Scientist: The target is competence protein CoiA from Enterococcus, possibly just one domain of it: MIISCKNRYTINDLTTIYCESAFVSSIERKESFSKSEQLYFLYQIPLDIEIYALLPDTTTNFKRCWIVFQHECMLVASSAQEIITYLLDSHHQLKLSWYLKTMRTLLSVNHYKLPAAIRTQSLLPLESAKKVTTIWFNPLQIQLIEEQAFQTTIQLTNQLRFLSPIKKRNLTKRIRLAFSCHLMIYTDFTPVNSPTFFPFFPKSNWLVRSFQQVLTHQQHYRRGTFFRQYQQIIFQEGQQDFE

The starting minibinder is: SEALREQIAELRDYIRDLEREKRELERRLRRLEASSSPDDPEAQEEIWMLRFMIDATALFIDNAESELREVEEALA

Every structure and effect discussed here is a prediction, with no binding measurements behind it.

Does Y14W in the binder improve binding, or is it a liability?

Colleague: Neither; it's predicted to be neutral. Tyr14, on the binder's first helix, rests against the target's Arg209. Tryptophan keeps that contact and also reaches the target's Val208, to no evident benefit. The starting design remains the current lead.

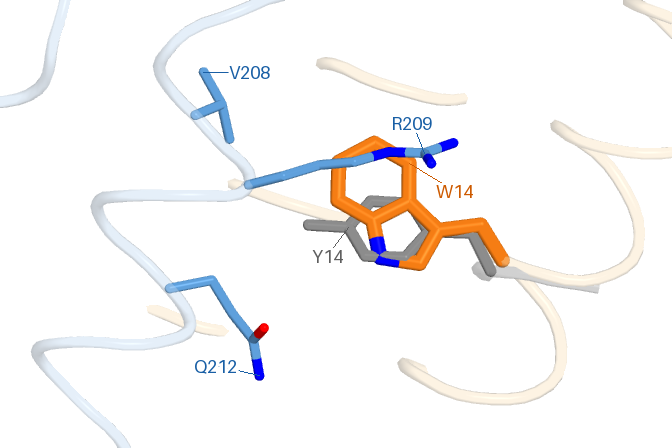
Y14W beside Val208, Arg209 and Gln212, with the old side chain gray, the new one orange and target residues blue. Only one of the repeated predictions is pictured each time, with dashes for its possible hydrogen bonds; the discussion ignores those that don't recur across predictions.

Scientist: Is the W48R/M49F/L59G variant a stronger binder?

Colleague: No, it's predicted to be weaker. All three positions lie on the second helix, where Trp48 meets the target's Thr187, Val192 and Thr196, Met49 its Gln219, and Leu59 its Phe198. The variant has no reliable placement. Losing nonpolar surface and putting glycine in a helix could both hurt, but no single mutation can be blamed.

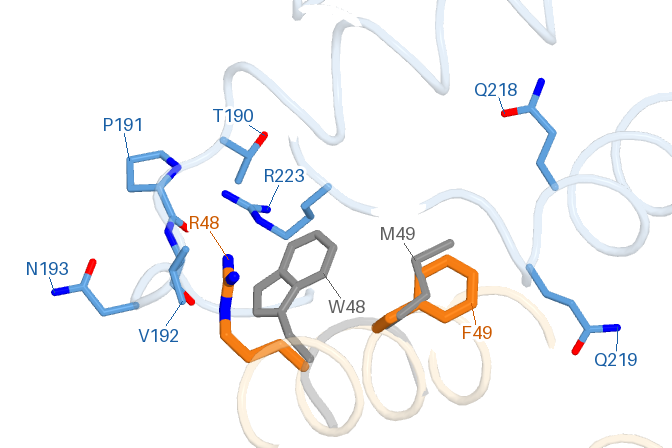
W48R and M49F overlaid on the earlier pose, near target residues Val192, Gln219 and Arg223.

Scientist: Should F52V/D55P/N63Y go into the affinity-maturation round?

Colleague: No; it seems to undermine predicted binding. Phe52 nestles among the target's Leu183, Tyr186, Phe198 and Leu215, while Asp55 and Asn63 hydrogen-bond to its Thr196 and Asn205, respectively. The new contacts are uncertain. Valine may underfill that hydrophobic patch and proline may distort the second helix, though this design doesn't separate the three effects.

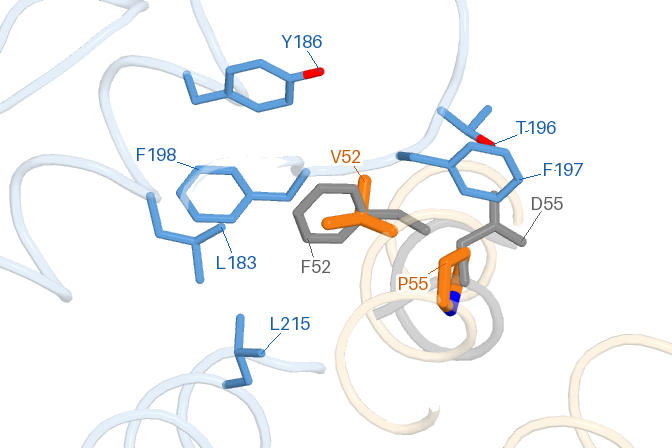
F52V and D55P with target residues Leu183, Tyr186, Thr196, Phe198 and Leu215.

Scientist: Does W48Q alone help binding, or is it a liability?

Colleague: It's a predicted liability. Trp48 lies against the target's Thr187 and Thr196 and hydrogen-bonds to the backbone of its Val192. With glutamine, no dependable binding arrangement emerges. Glutamine can also donate a hydrogen bond, so the broad indole ring is probably what's missed.

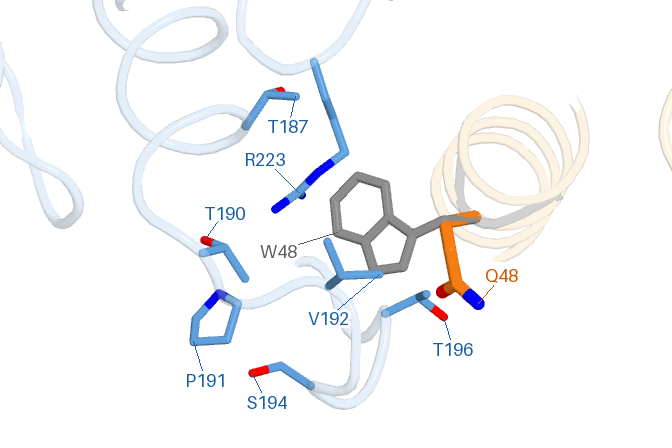
W48Q overlaid on the earlier pose, near target residues Thr187, Val192 and Thr196.

Scientist: Is the E21D/R28E variant a stronger binder?

Colleague: No, it's expected to bind about as well, so it isn't kept. On the first helix, Glu21 hydrogen-bonds to the target's Gln212 and Thr216, and Arg28 to its Gln219. The shorter Asp21 only grazes Gln212, Glu28 finds no lasting partner, and the binder's Met49 leaves Gln219. Those polar bonds apparently add little, perhaps because water can replace them.

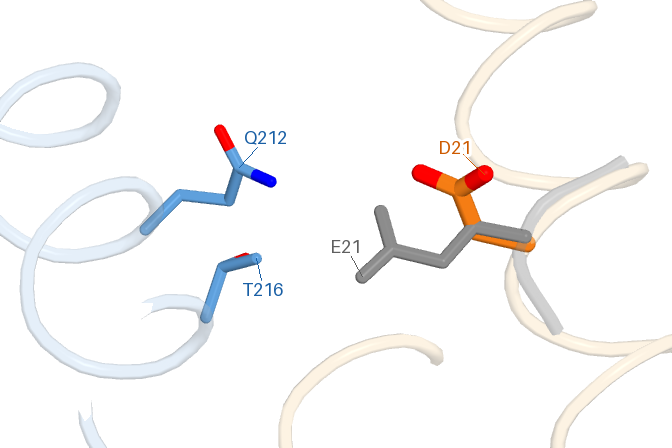
E21D with target residues Gln212 and Thr216.

Scientist: Should Y14I go into affinity maturation?

Colleague: No; it appears to weaken binding in the prediction. Tyr14 leans on the target's Arg209, whereas the isoleucine design can't be positioned with confidence. A flat aromatic ring may suit arginine better than a shorter, branched side chain, which would also explain why tryptophan is tolerated.

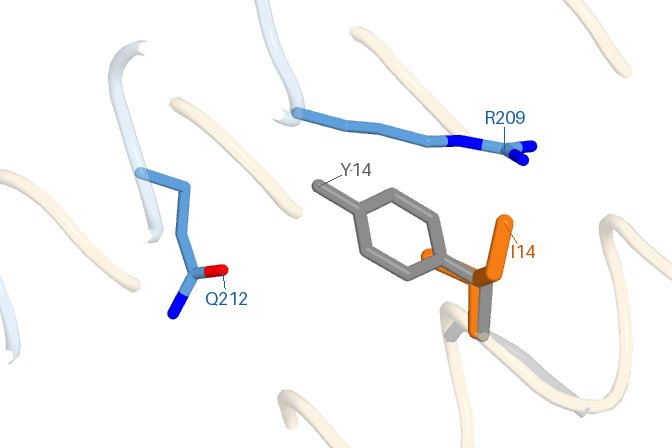
Y14I overlaid on the earlier pose, near target residues Arg209 and Gln212.

Scientist: Does A56Y improve binding, or is it a liability?

Colleague: It improves predicted binding and gives us a new lead. Ala56, on the second helix, touches only the target's Phe198. Tyrosine reaches its Pro199, Phe200, Phe201, Phe211 and Leu215, and hydrogen-bonds to the Phe200 backbone. Filling this aromatic-rich pocket seems to outweigh losses elsewhere, including the bonds from the binder's Glu21 and Arg28 to the target's Gln212 and Gln219.

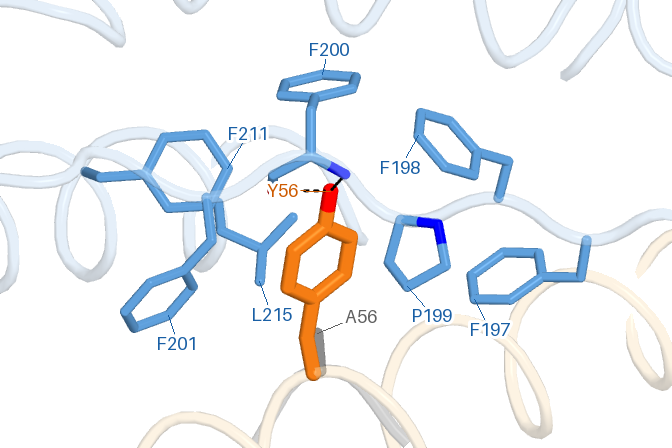
A56Y among target residues Phe198, Pro199, Phe200, Phe201, Phe211 and Leu215.

Scientist: Built on that lead, is E45Y/Y56S a stronger binder?

Colleague: No, it's computed to be far weaker. In the current lead, Glu45 lies against the target's Arg223 and Tyr56 fills the pocket; the variant has no trustworthy pose. Serine keeps a hydroxyl but lacks the ring and its reach. That is a plausible cause, although E45Y may contribute.

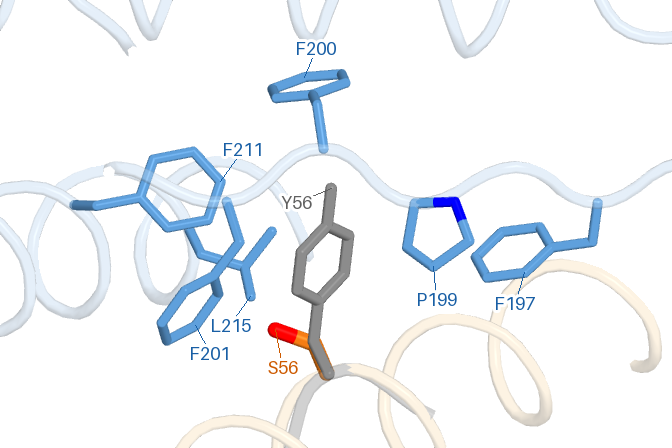
Y56S overlaid on the earlier pose, near target residues Phe200, Phe201, Phe211 and Leu215.

Scientist: Does Y14E belong in the maturation round?

Colleague: No; it seems to reduce predicted affinity. Tyr14 now contacts the target's Arg209 and Gln212, hydrogen-bonding to the latter. Glutamate trades this for a salt bridge with Arg209. The charges match, but the pairing probably doesn't repay the lost ring packing and the cost of shedding water.

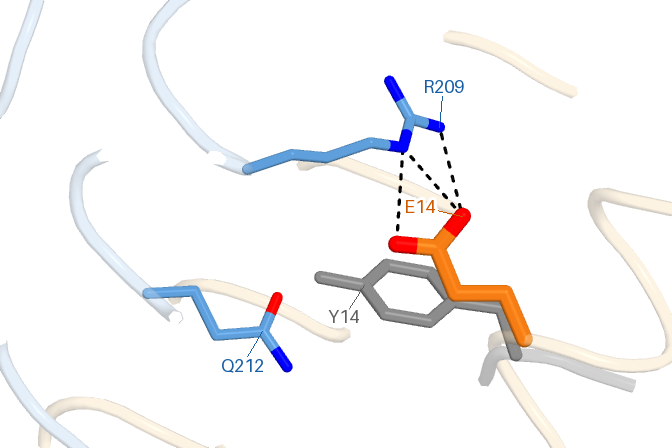
Y14E with target residues Arg209 and Gln212.

Scientist: Is Y14W/N63S an improvement or a liability?

Colleague: It improves modelled binding, and both mutations join A56Y in the current lead. Trp14 covers the target's Val208 and Arg209, giving up tyrosine's bond to Gln212. Ser63 keeps asparagine's contact with the target's Phe201 but leaves Val208. The binder's Leu18 and Met49 also regain contacts. Y14W alone is neutral in the starting design, so the gain could come from serine, the pairing or the changed background.

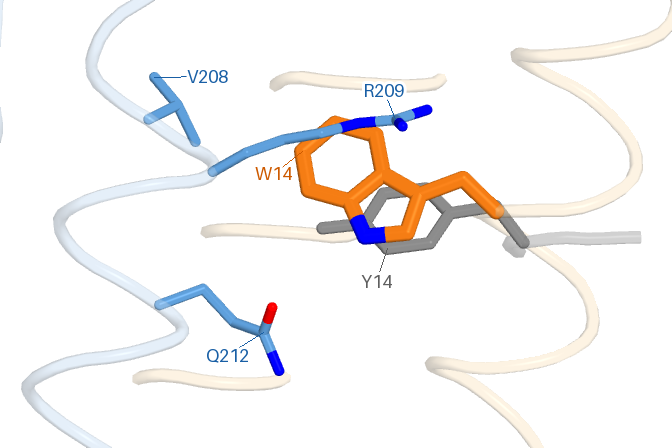
Y14W with target residues Val208, Arg209 and Gln212.

Scientist: Is the Y56H/L59R variant a stronger binder?

Colleague: No, the prediction is weaker binding. His56 touches the target's Phe200 and bonds to the backbone there and at Phe198, but loses tyrosine's packing against Phe197, Phe201, Phe211 and Leu215. Arg59 retains the target's Phe201 while dropping leucine's contacts with Phe197 and Pro199. Hydrogen bonds appear elsewhere too, yet seemingly can't replace the hydrophobic coverage this pair gives up.

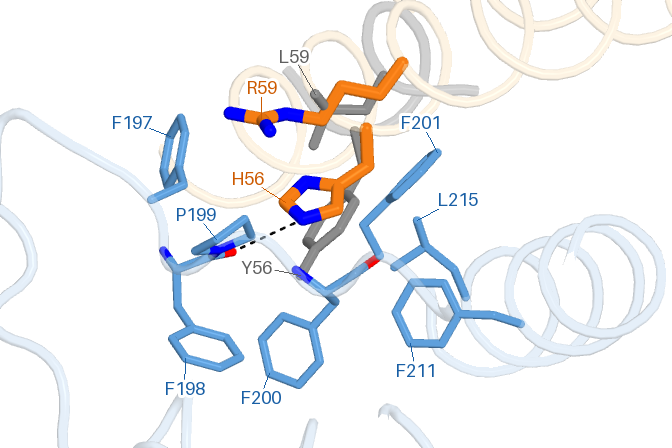
Y56H and L59R among target residues Phe197 through Phe201, Phe211 and Leu215.

Scientist: Should E21K/W48Q/D55A go into the maturation round?

Colleague: No; it's predicted to undermine binding severely. Trp48 spans the target's Tyr186, Thr187, Thr190 and Val192, whereas Gln48 merely brushes Val192. Binder position 21 hardly engages the target before or after, and Ala55 keeps aspartate's contact with the target's Phe197. W48Q is the likeliest culprit, given its earlier result alone, but the others may deepen the loss.

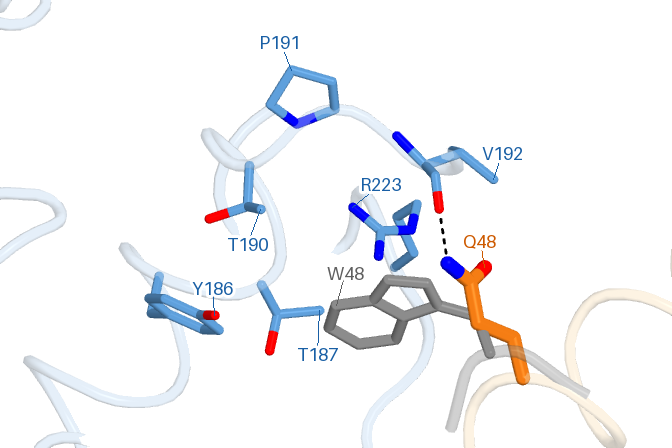
W48Q with target residues Tyr186, Thr187, Thr190 and Val192.

Scientist: Does E45D improve binding, or is it a liability?

Colleague: It improves computed binding and enters the current lead. Glu45, on the second helix, touches the target's Arg223 and bonds to its backbone. Aspartate forms a salt bridge with Arg223, perhaps because the shorter side chain positions the charge better. Meanwhile, the binder's Trp48 and Asp55 regain the target's Thr196, although its Glu42 loses a salt bridge to the target's Arg222.

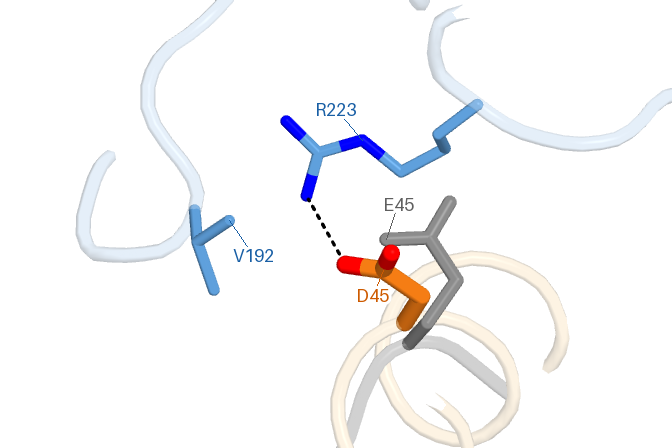
E45D with target residues Val192 and Arg223.

Scientist: Is the Y56V variant a stronger binder?

Colleague: No, it's expected to be much weaker. Tyr56 contacts the target's Pro199, Phe200, Phe201, Phe211 and Leu215, and with valine no convincing pose remains. This design isolates the position, and suggests that being hydrophobic isn't enough: valine is short, has no hydroxyl to offer the target's backbone, and is less suited to a helix.

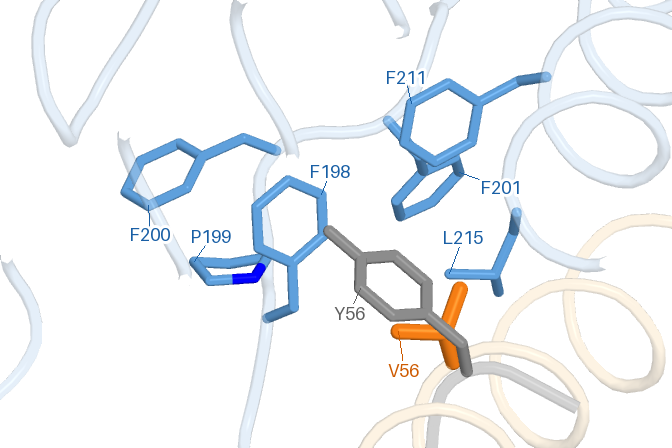
Y56V among target residues Pro199, Phe200, Phe201, Phe211 and Leu215.

Scientist: Should L25Y/D45E/F60T go into affinity maturation?

Colleague: Yes; it seems to boost predicted binding, so this becomes the current lead. Phe60 contacts the target's Phe201, Val208, Phe211, Gln212 and Leu215. Thr60 keeps only Gln212 but hydrogen-bonds to it, as the binder's Thr57 now does. On the first helix, Tyr25 skims the target's Thr216 and Gln219, where leucine has no stable contact, and Glu21 bonds to Thr216. Restoring Glu45 sacrifices the salt bridge to the target's Arg223 while retaining contact. The new hydrogen bonds may help, but the contacts don't fully explain the gain, and no mutation earns sole credit.

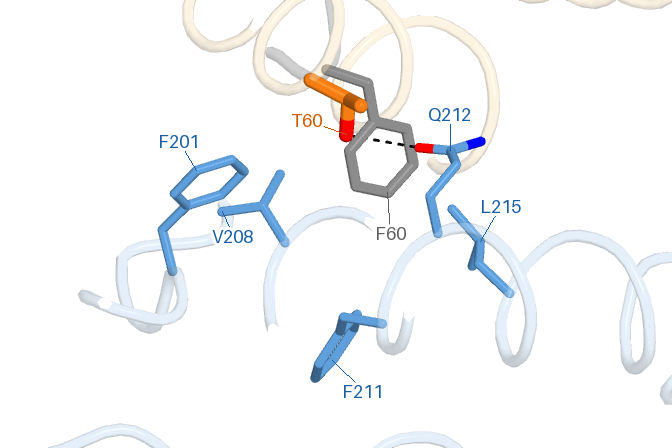
F60T with target residues Phe201, Val208, Phe211, Gln212 and Leu215.

Scientist: Does M53V improve binding, or is it a liability?

Colleague: It's a predicted liability, so Met53 stays. From the second helix, both methionine and valine touch the target's Leu215 and Gln219, so the local contacts don't explain the drop. The binder's Glu21 does lose its hold on the target's Thr216, which may reflect a shift in fit.

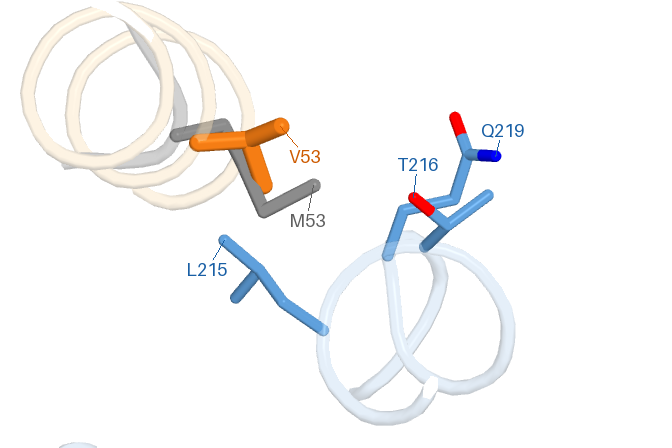
M53V with target residues Leu215, Thr216 and Gln219.

Scientist: Which design is best overall?

Colleague: The one carrying Y14W/L25Y/A56Y/F60T/N63S, which has a confidently modelled interface and is predicted to bind far better than the start: SEALREQIAELRDWIRDLEREKREYERRLRRLEASSSPDDPEAQEEIWMLRFMIDYTALTIDSAESELREVEEALA

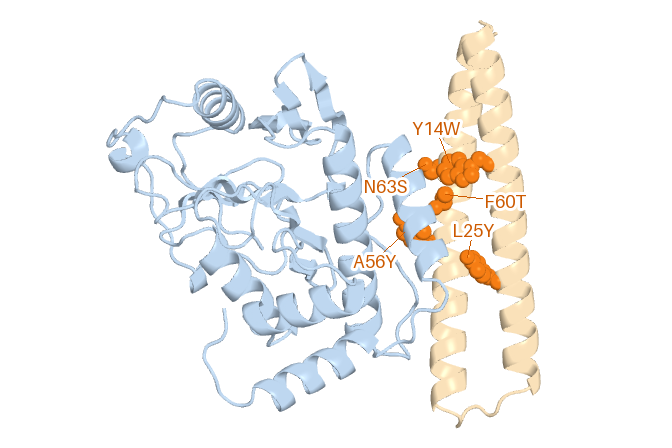
The final complex, with the target pale blue, the binder pale orange and side chains that differ from the start as orange spheres.

Scientist: What does this target want from a binder?

Colleague: The predictions favor large aromatics on the second helix. Tyr56 fills the pocket around the target's Phe201, Phe211 and Leu215, and Trp48 covers its surface near Thr187 and Val192. Phe52 sits against the target's Leu183, Tyr186 and Phe198, though its contribution is never isolated. On the first helix, position 14 favors tyrosine or tryptophan against the target's Arg209.

Around that core, the predictions prefer methionine to valine at binder position 53. Small polar residues fit at 60 and 63, at least alongside their companion mutations, and an acidic residue at 45 suits the target's Arg223. The hydrogen bonds from 21 and 28 look dispensable in the starting design.

The predictions argue against shrinking 48 or 56 and against removing the ring at 14, even in exchange for a salt bridge. More tentatively, they disfavor proline or glycine within the second helix, and arginine in place of Leu59.